# Tuning a nanobody against a sugar epimerase

How can one binder suit both oily and charged side chains at close quarters? This site on dTDP-4-keto-6-deoxy-D-glucose epimerase from Oscillospiraceae mixes tryptophan, tyrosine and proline, which favor burial, with arginines and glutamates, which need water or polar partners.

Target: MIRPFSFAPAGLAGAYRIRPQRFSDGRGCLCKDYSREIFREAGIDFCPAETFWTESVRGVLRGLHFQRGQDKLVRCVSGRVYDVLADLRPGSATFGRWRAFELSGGSGECLYLPDGVAHGYLALERSVVAYSCGTGYDPAREGGVRWDDPGLAVEWPLEGDARPILSERDRALPGLRELCGGAP

Starting nanobody: EVQVVESGGGLVQPGGSLRLSCAASGFIFEPENEILAWYRQAPGNQHERVAIIIPAGRTFYPDSVKGRFTISRDNAKNTGYLQMNSLKSEDTAVYYCARYRMSIEDGITKRYWGQGTQVTVSS

Folding the sequences together gives this model.
């Protein structure tokens, strides 16, 4: 059984929700989640330079992160995450908006994020999230916004009264107001 | 005009049940793209989220209501629900439904609240 690539707007300008091309038979499946030509035909000029993945236990929250000049493709390879995109591009029609998606190993669905769209996720179970990035890591260009920023007001589906498990870096991220230079 | 209207509140004895409704008009909320949450506020207290359902249909509850409250939605009626069982006096509050609309055309993520519906649990 063959499922073609499909691309749909993700509700933030230039971001896409992508269902990979998938070939299935009695052994399982082959999932093609990137093709330069197919992405270009869909209007996405994405040329990955670096890939990596994270593994997170249930309740880990990573983000919200960006790197200036970097677009990326995000996929949950195993497990299940509540994945959040936030538009931090000044002048964007969707600035200050966020969208949430469930990504899982079963669905294979991917998210394409243009430069300036921040990303994070809450692991709903033990999960592996893979990234293909348009540029290599550059700490001078990295940044982020605090997961609980009141301006974004992201609705995180935290279990019970539990707080998310955060890295020290993510706990210390600035609010949206501070990131945008405070009072212009 | 998108409007959200909560209903179904009332007076109930401890251990009783109520079902709250969250009807929307002016926009059809689709399950694949909707987050719906119920909040409550008692006098002198801050808002507390008591249920959330995310686009994939997964639900989450705080410990105070887990096992007693069930959030759901009926797409054909553009309506969300909160089934509240085994009610306690501590559940007395005004209950609000939050529904989220994300529209590229507006350029703004919007959250819609109704006026709330009063739930009173008294012996």
């Amino acid at each position: 059984m063959i499922r073609p690539f499909s691309f749909a707007p993700a509700g933030l300008a230039g971001a896409y929700r992508i269902r990979p091309q998938r070939f299935s038979d009695g052994r399982g499946c082959l999932c093609k989640d990137y093709s330069r030509e197919i992405f270009r035909e869909a209007g996405i000029d994405f040329c990955p330079a670096e890939t990596f993945w994270t593994e997170s236990v249930r309740g880990v929250l990573r983000g919200l992160h960006f790197q200036r000049g970097q677009d990326k493709l995000v996929r949950c390879v195993s497990g299940r995450v509540y994945d959040v995109l936030a538009d931090l591009r000044p002048g964007s029609a969707t600035f200050g908006r966020w969208r949430a998606f469930e990504l899982s190993g079963g669905s294979g669905e991917c998210l394409y994020l243009p430069d300036g769209v921040a990303h994070g996720y809450l692991a709903l179970e033990r999960s592996v999230v893979a990234y293909s990035c348009g540029t290599g890591y550059d700490p001078a260009r990295e940044g982020g916004v605090r997961w609980d920023d009141p301006g974004l007001a992201v609705e995180w589906p935290l279990e019970g009264d539990a707080r998310p498990i955060l890295s020290e870096r993510d706990r210390a991220l600035p609010g949206l107001r501070e990131l945008c230079g405070g009072a212009p | 005009e998108v409007q959200v209207v909560e209903s179904g509140g009332g007076l109930v004895q401890p251990g009783g049940s109520l079902r709250l409704s969250c009807a929307a008009s002016g926009f059809i909320f689709e399950p694949e793209n909707e987050i719906l949450a119920w909040y409550r506020q008692a006098p002198g207290n801050q808002h507390e989220r008591v249920a959330i359902i995310i686009p994939a249909g997964r639900t989450f509850y705080p410990d105070s209501v887990k096992g007693r409250f069930t959030i759901s939605r009926d797409n054909a009626k553009n309506t969300g629900y909160l089934q509240m069982n085994s009610l306690k006096s501590e559940d007395t509050a005004v209950y609000y439904c939050a529904r989220y609309r994300m529209s590229i055309e507006d350029g703004i993520t919007k959250r819609y609240w109704g006026q709330g519906t009063q739930v009173t649990v008294s012996s």

Structures and binding changes alike come from a model's predictions, with nothing measured. Numbering is sequential along each chain, not an antibody scheme. Each step mutates the parent, the best nanobody so far.

## 1. Positions 61 and 104

Binder Y61 shares a backbone hydrogen bond with target G160, and binder I104 rests on target P9. What follows from Y to F at position 61 and I to R at position 104?

The pair underperforms in silico and is dropped. No reliable complex emerges, so neither mutation can be singled out.

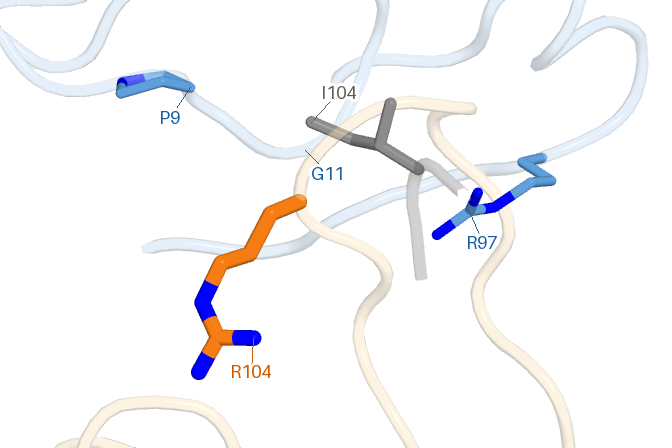
I to R at position 104, overlaid on the parent's pose, with the old side chain gray, the new orange, and target P9, G11 and R97 blue. Here and below, any dashes link polar atoms that lie close in one sampled model; the discussion ignores those that don't recur across predictions.

## 2. Positions 100, 103 and 110

Binder Y100 touches target W98 and hydrogen-bonds to target E155, while binder S103 and K110 lack steady partners. How do Y to I at position 100, S to D at position 103 and K to D at position 110 fare?

They bring a large predicted gain and form the new parent. Binder I100 and I35 touch target E155, and binder R111 gains a hydrogen bond to target A153's backbone. A smaller side chain may ease packing, and added acids may suit the target's arginines, but these effects are not separated.

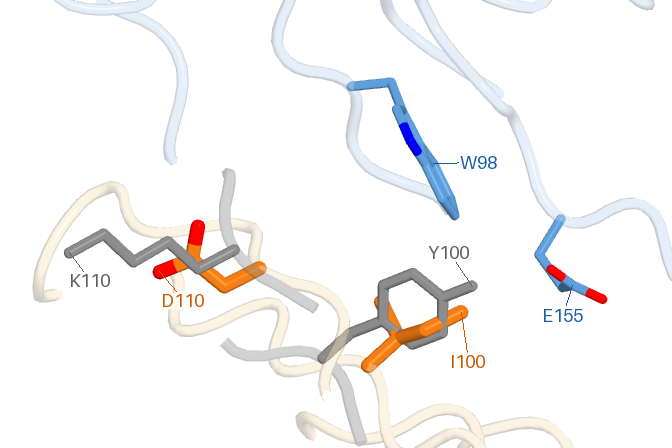
Y to I at position 100 and K to D at position 110, with target W98 and E155.

## 3. Positions 58 and 108

Binder R58 lies against target R80 and salt-bridges target E102; binder I108 grazes target R97. What about R to F at position 58 with I to V at position 108?

The predicted loss is large, and the parent stays. The variant's placement is uncertain, though phenylalanine's inability to form the salt bridge is a plausible cause.

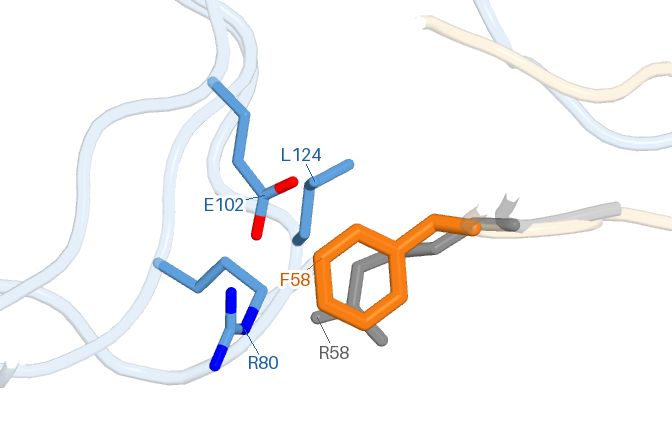
R to F at position 58, with target R80, E102 and L124.

## 4. Position 35

Binder I35 sits against target W98 and E155. What does I to M at position 35 do?

It is expected to reduce affinity and is discarded. Methionine keeps target W98 but trades E155 for Y82. Its longer, more flexible chain may fit less well.

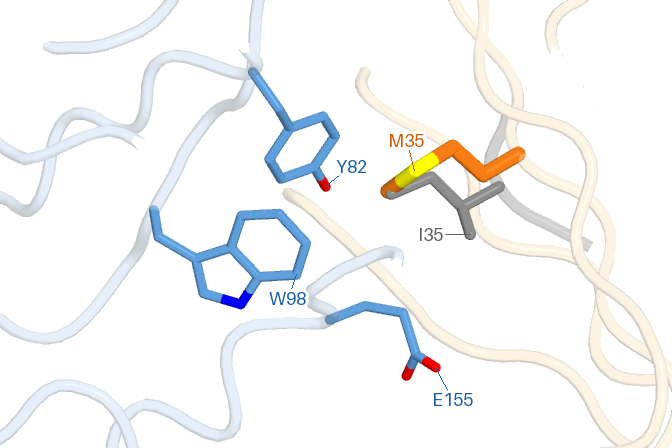
I to M at position 35, with target Y82, W98 and E155.

## 5. Positions 109 and 111

Binder T109 and R111 hydrogen-bond to the target backbone at W98 and A153, respectively, and the arginine pairs with target E155. What comes of T to L at position 109 and R to I at position 111?

The variant underperforms badly in silico and is rejected. It has no dependable pose, perhaps because neither hydrocarbon side chain can make those polar bonds.

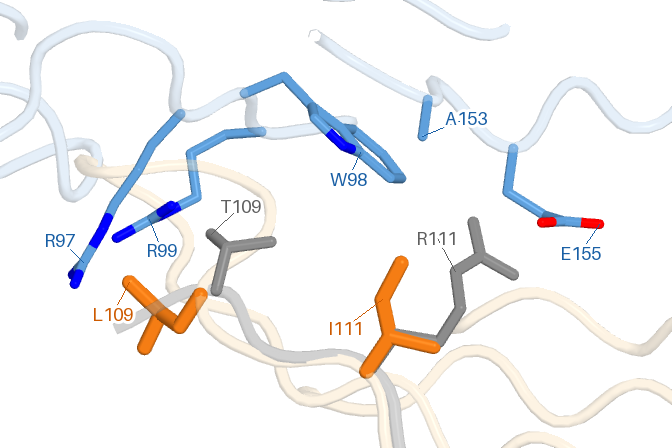
T to L at position 109 and R to I at position 111, overlaid on the parent's pose, with target W98, A153 and E155.

## 6. Position 52

Binder I52, in CDR2, presses against target E155 and P157. How does I to H at position 52 compare?

It is predicted to be strongly deleterious, so isoleucine stays. No convincing complex forms; a polar ring may be a poor partner for proline's nonpolar surface.

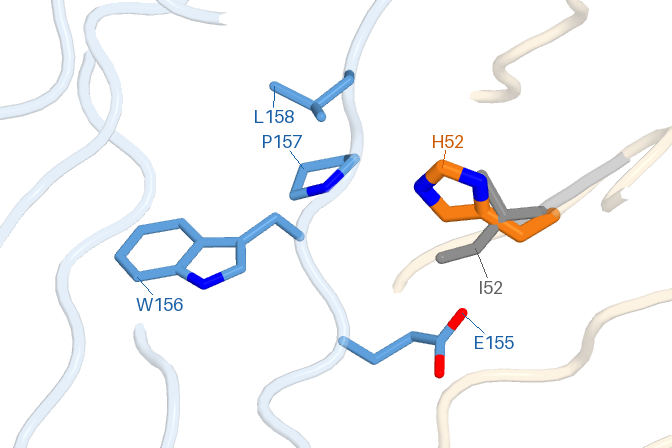
I to H at position 52, overlaid on the parent's pose, with target E155 and P157.

## 7. Positions 35 and 52

Binder I35 and I52 touch target W98 and P157, respectively, and both meet target E155. What happens with I to H at position 35 and I to Y at position 52?

A large predicted loss leaves the parent in place. The pose is unresolved, but two rings may crowd this patch.

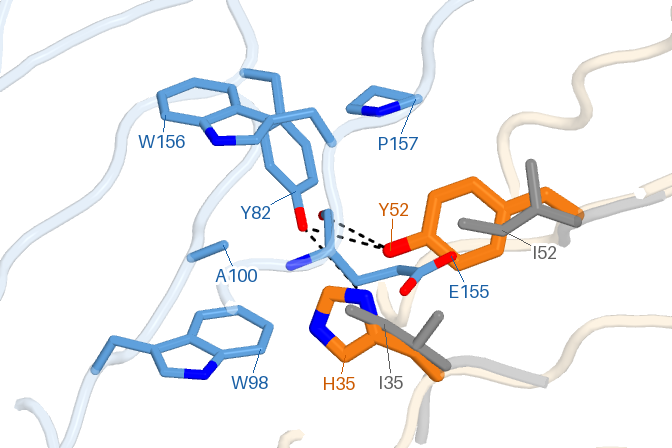
I to H at position 35 and I to Y at position 52, with target W98, E155 and P157.

## 8. Positions 35, 56 and 61

Binder I35 meets target W98 and E155, while binder A56 and Y61 meet target E102 and G160, respectively. What about I to Y at position 35, A to N at position 56 and Y to T at position 61?

The trio is expected to reduce affinity sharply and is dropped. Without a trustworthy pose, crowding at position 35 is only a guess.

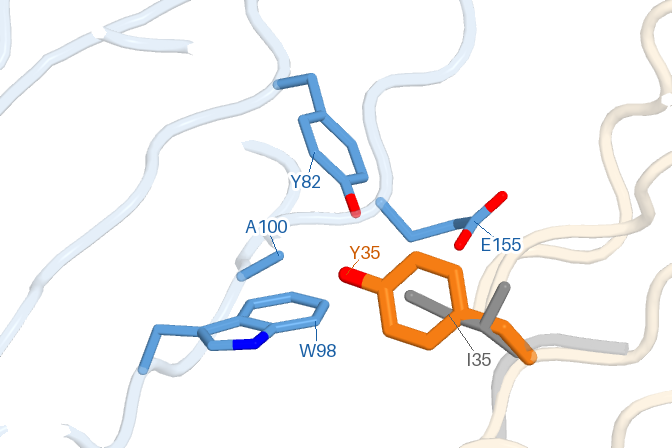
I to Y at position 35, overlaid on the parent's pose, with target Y82, W98 and E155.

## 9. Position 56

Binder A56 rests against target E102. What does A to N at position 56 do alone?

It underperforms in silico and is not kept. Asparagine only brushes the glutamate, suggesting that a larger polar group finds no useful fit.

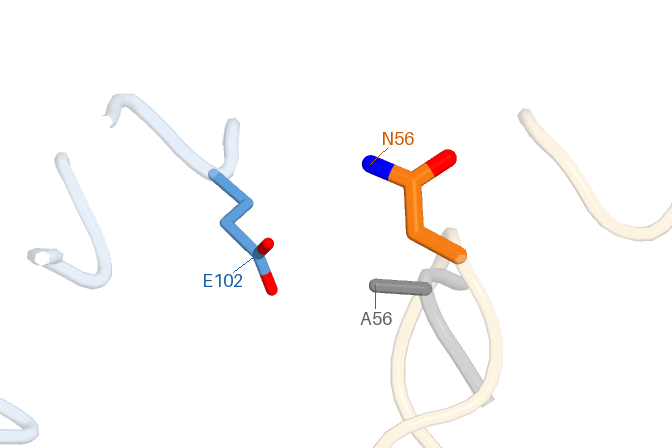
A to N at position 56, with target E102.

## 10. Position 60

Binder F60, in CDR2, covers target L124, P157 and E159. How does F to W at position 60 fare?

The result is a predicted loss, so phenylalanine remains. Tryptophan keeps those partners, but binder D63 loses its packing against target G160 and D161. The bigger ring may displace the neighboring framework.

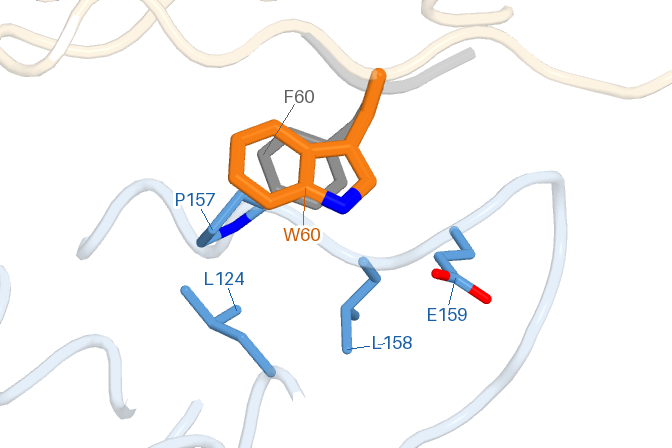
F to W at position 60, with target L124, P157 and E159.

## 11. Position 56

Binder A56 still touches target E102. What follows from A to G at position 56?

Glycine outperforms alanine in silico and is carried forward. It has no steady contact, and some packing on target E155 disappears, but binder M102 and I104 gain backbone hydrogen bonds to target R99. Removing the methyl may let the nanobody settle differently.

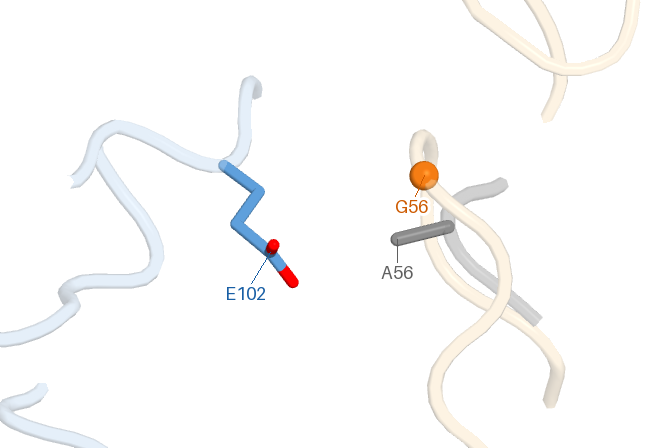
A to G at position 56, with target E102.

## 12. Positions 32, 101 and 103

Binder E32 grazes target R17, and binder R101 and D103 skim target R99. What comes of E to T at position 32, R to S at position 101 and D to K at position 103?

The set is predicted to be neutral, and the parent stays. Binder K103 gains a backbone hydrogen bond to target R99 as binder I104 loses one, possibly an even trade.

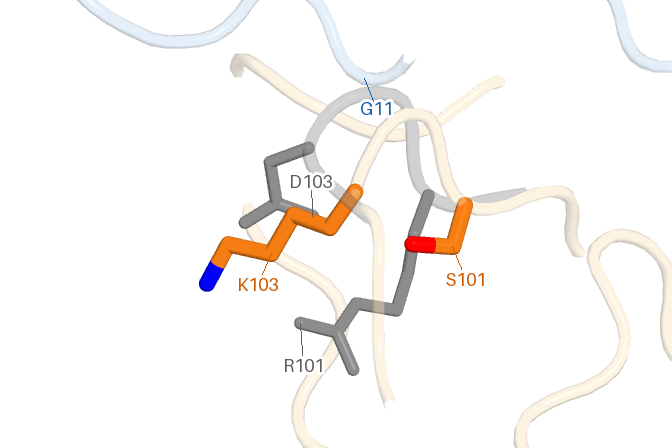
R to S at position 101 and D to K at position 103, with target G11.

## 13. Positions 35 and 107

Binder I35 touches target W98, and binder G107's backbone hydrogen-bonds to target R97. What about I to V at position 35 with G to D at position 107?

The pair is predicted to be beneficial and joins the parent. Valine meets target W98 and E155, while aspartate brushes target A93 and T94. Binder M102 reaches target W98, and binder D63 gains hydrogen bonds to target D161. Valine may allow closer seating, though neither mutation is tested alone.

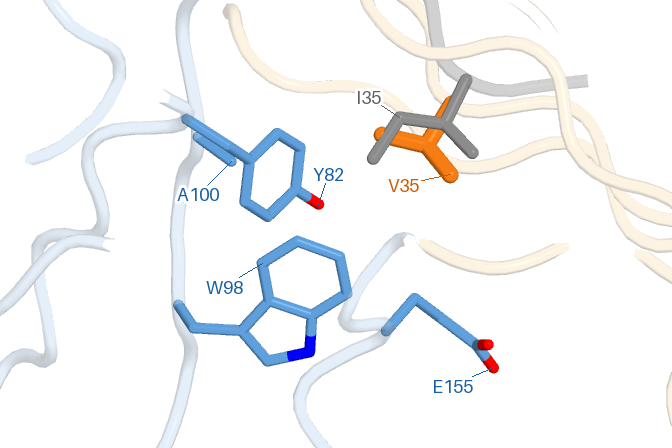
I to V at position 35, with target Y82, W98 and E155.

## 14. Position 106

Binder D106, in CDR3, lightly contacts target A93 and T94. What does D to T at position 106 do?

Predicted binding is about unchanged, so aspartate stays. Threonine's backbone hydrogen-bonds to target R97, and binder D110 shifts its packing from target R99 to R97. This loop may have comparable alternative arrangements.

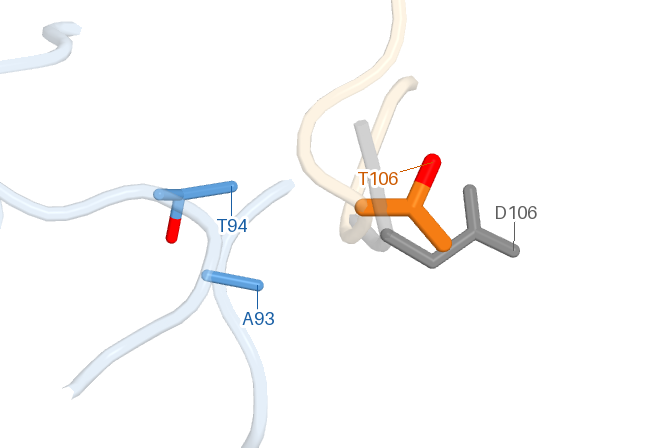
D to T at position 106, with target A93 and T94.

## 15. Position 52

Binder I52 now rests on target P157 alone. How does I to Y at position 52 fare by itself?

It brings a large predicted loss and is rejected. As with histidine, no reliable pose emerges, suggesting that rings fit poorly here.

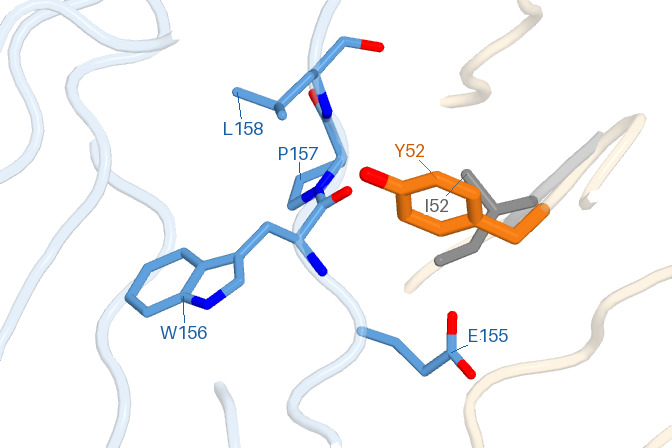
I to Y at position 52, overlaid on the parent's pose, with target E155 and P157.

## 16. Positions 102 and 105

Binder M102 spans target W98 through F101, and binder E105 touches target G11 and L12. What follows from M to I at position 102 and E to V at position 105?

They are expected to reduce affinity greatly and are discarded. Isoleucine retains only target R99, and valine only target G11. These shorter, branched side chains probably lack the reach.

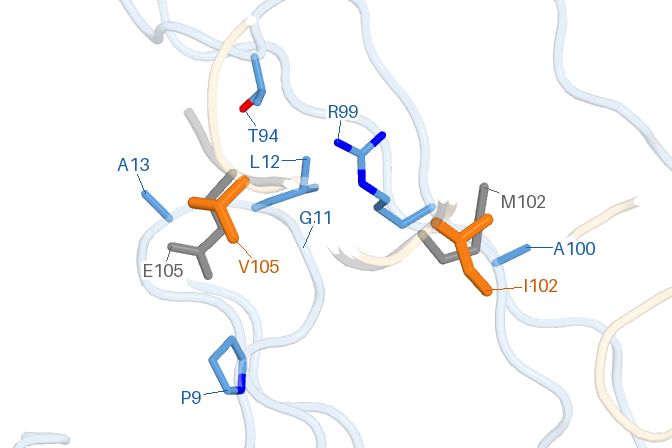
M to I at position 102 and E to V at position 105, with target G11, L12, R99 and A100.

## What the target wants

The best design comes from step 13 and far outperforms the start in silico. It carries V35, G56, I100, D103, D107 and D110.

Best nanobody: EVQVVESGGGLVQPGGSLRLSCAASGFIFEPENEVLAWYRQAPGNQHERVAIIIPGGRTFYPDSVKGRFTISRDNAKNTGYLQMNSLKSEDTAVYYCARIRMDIEDDITDRYWGQGTQVTVSS

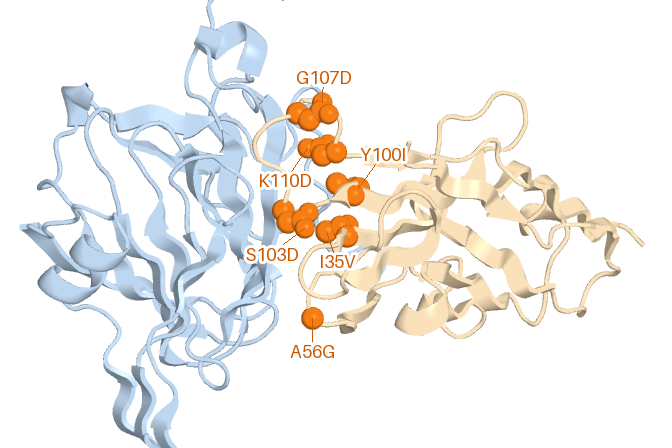
The final complex, with the target pale blue, the binder pale orange and side chains that differ from the start as orange spheres.

The predictions favor a closely fitted nonpolar center: compact binder V35 and I100 on target W98, binder I52, I54 and F60 around target P157, and a long binder M102 along the target strand from W98 to F101.

Around it, they favor complementary charges: binder R49 and R111 with target E155, binder R58 with target E102, binder K66 with target E159, and binder D110 with target R97 and R99. These pairs appear in the modelled complex, but none is tested in isolation.

On the binder, the predictions prefer glycine at 56 and tolerate some change at 32, 101, 103 and 106. They disfavor rings at 52, methionine at 35, asparagine at 56, tryptophan at 60, and combinations that remove salt-bridging arginines or shorten the side chains at 102 and 105.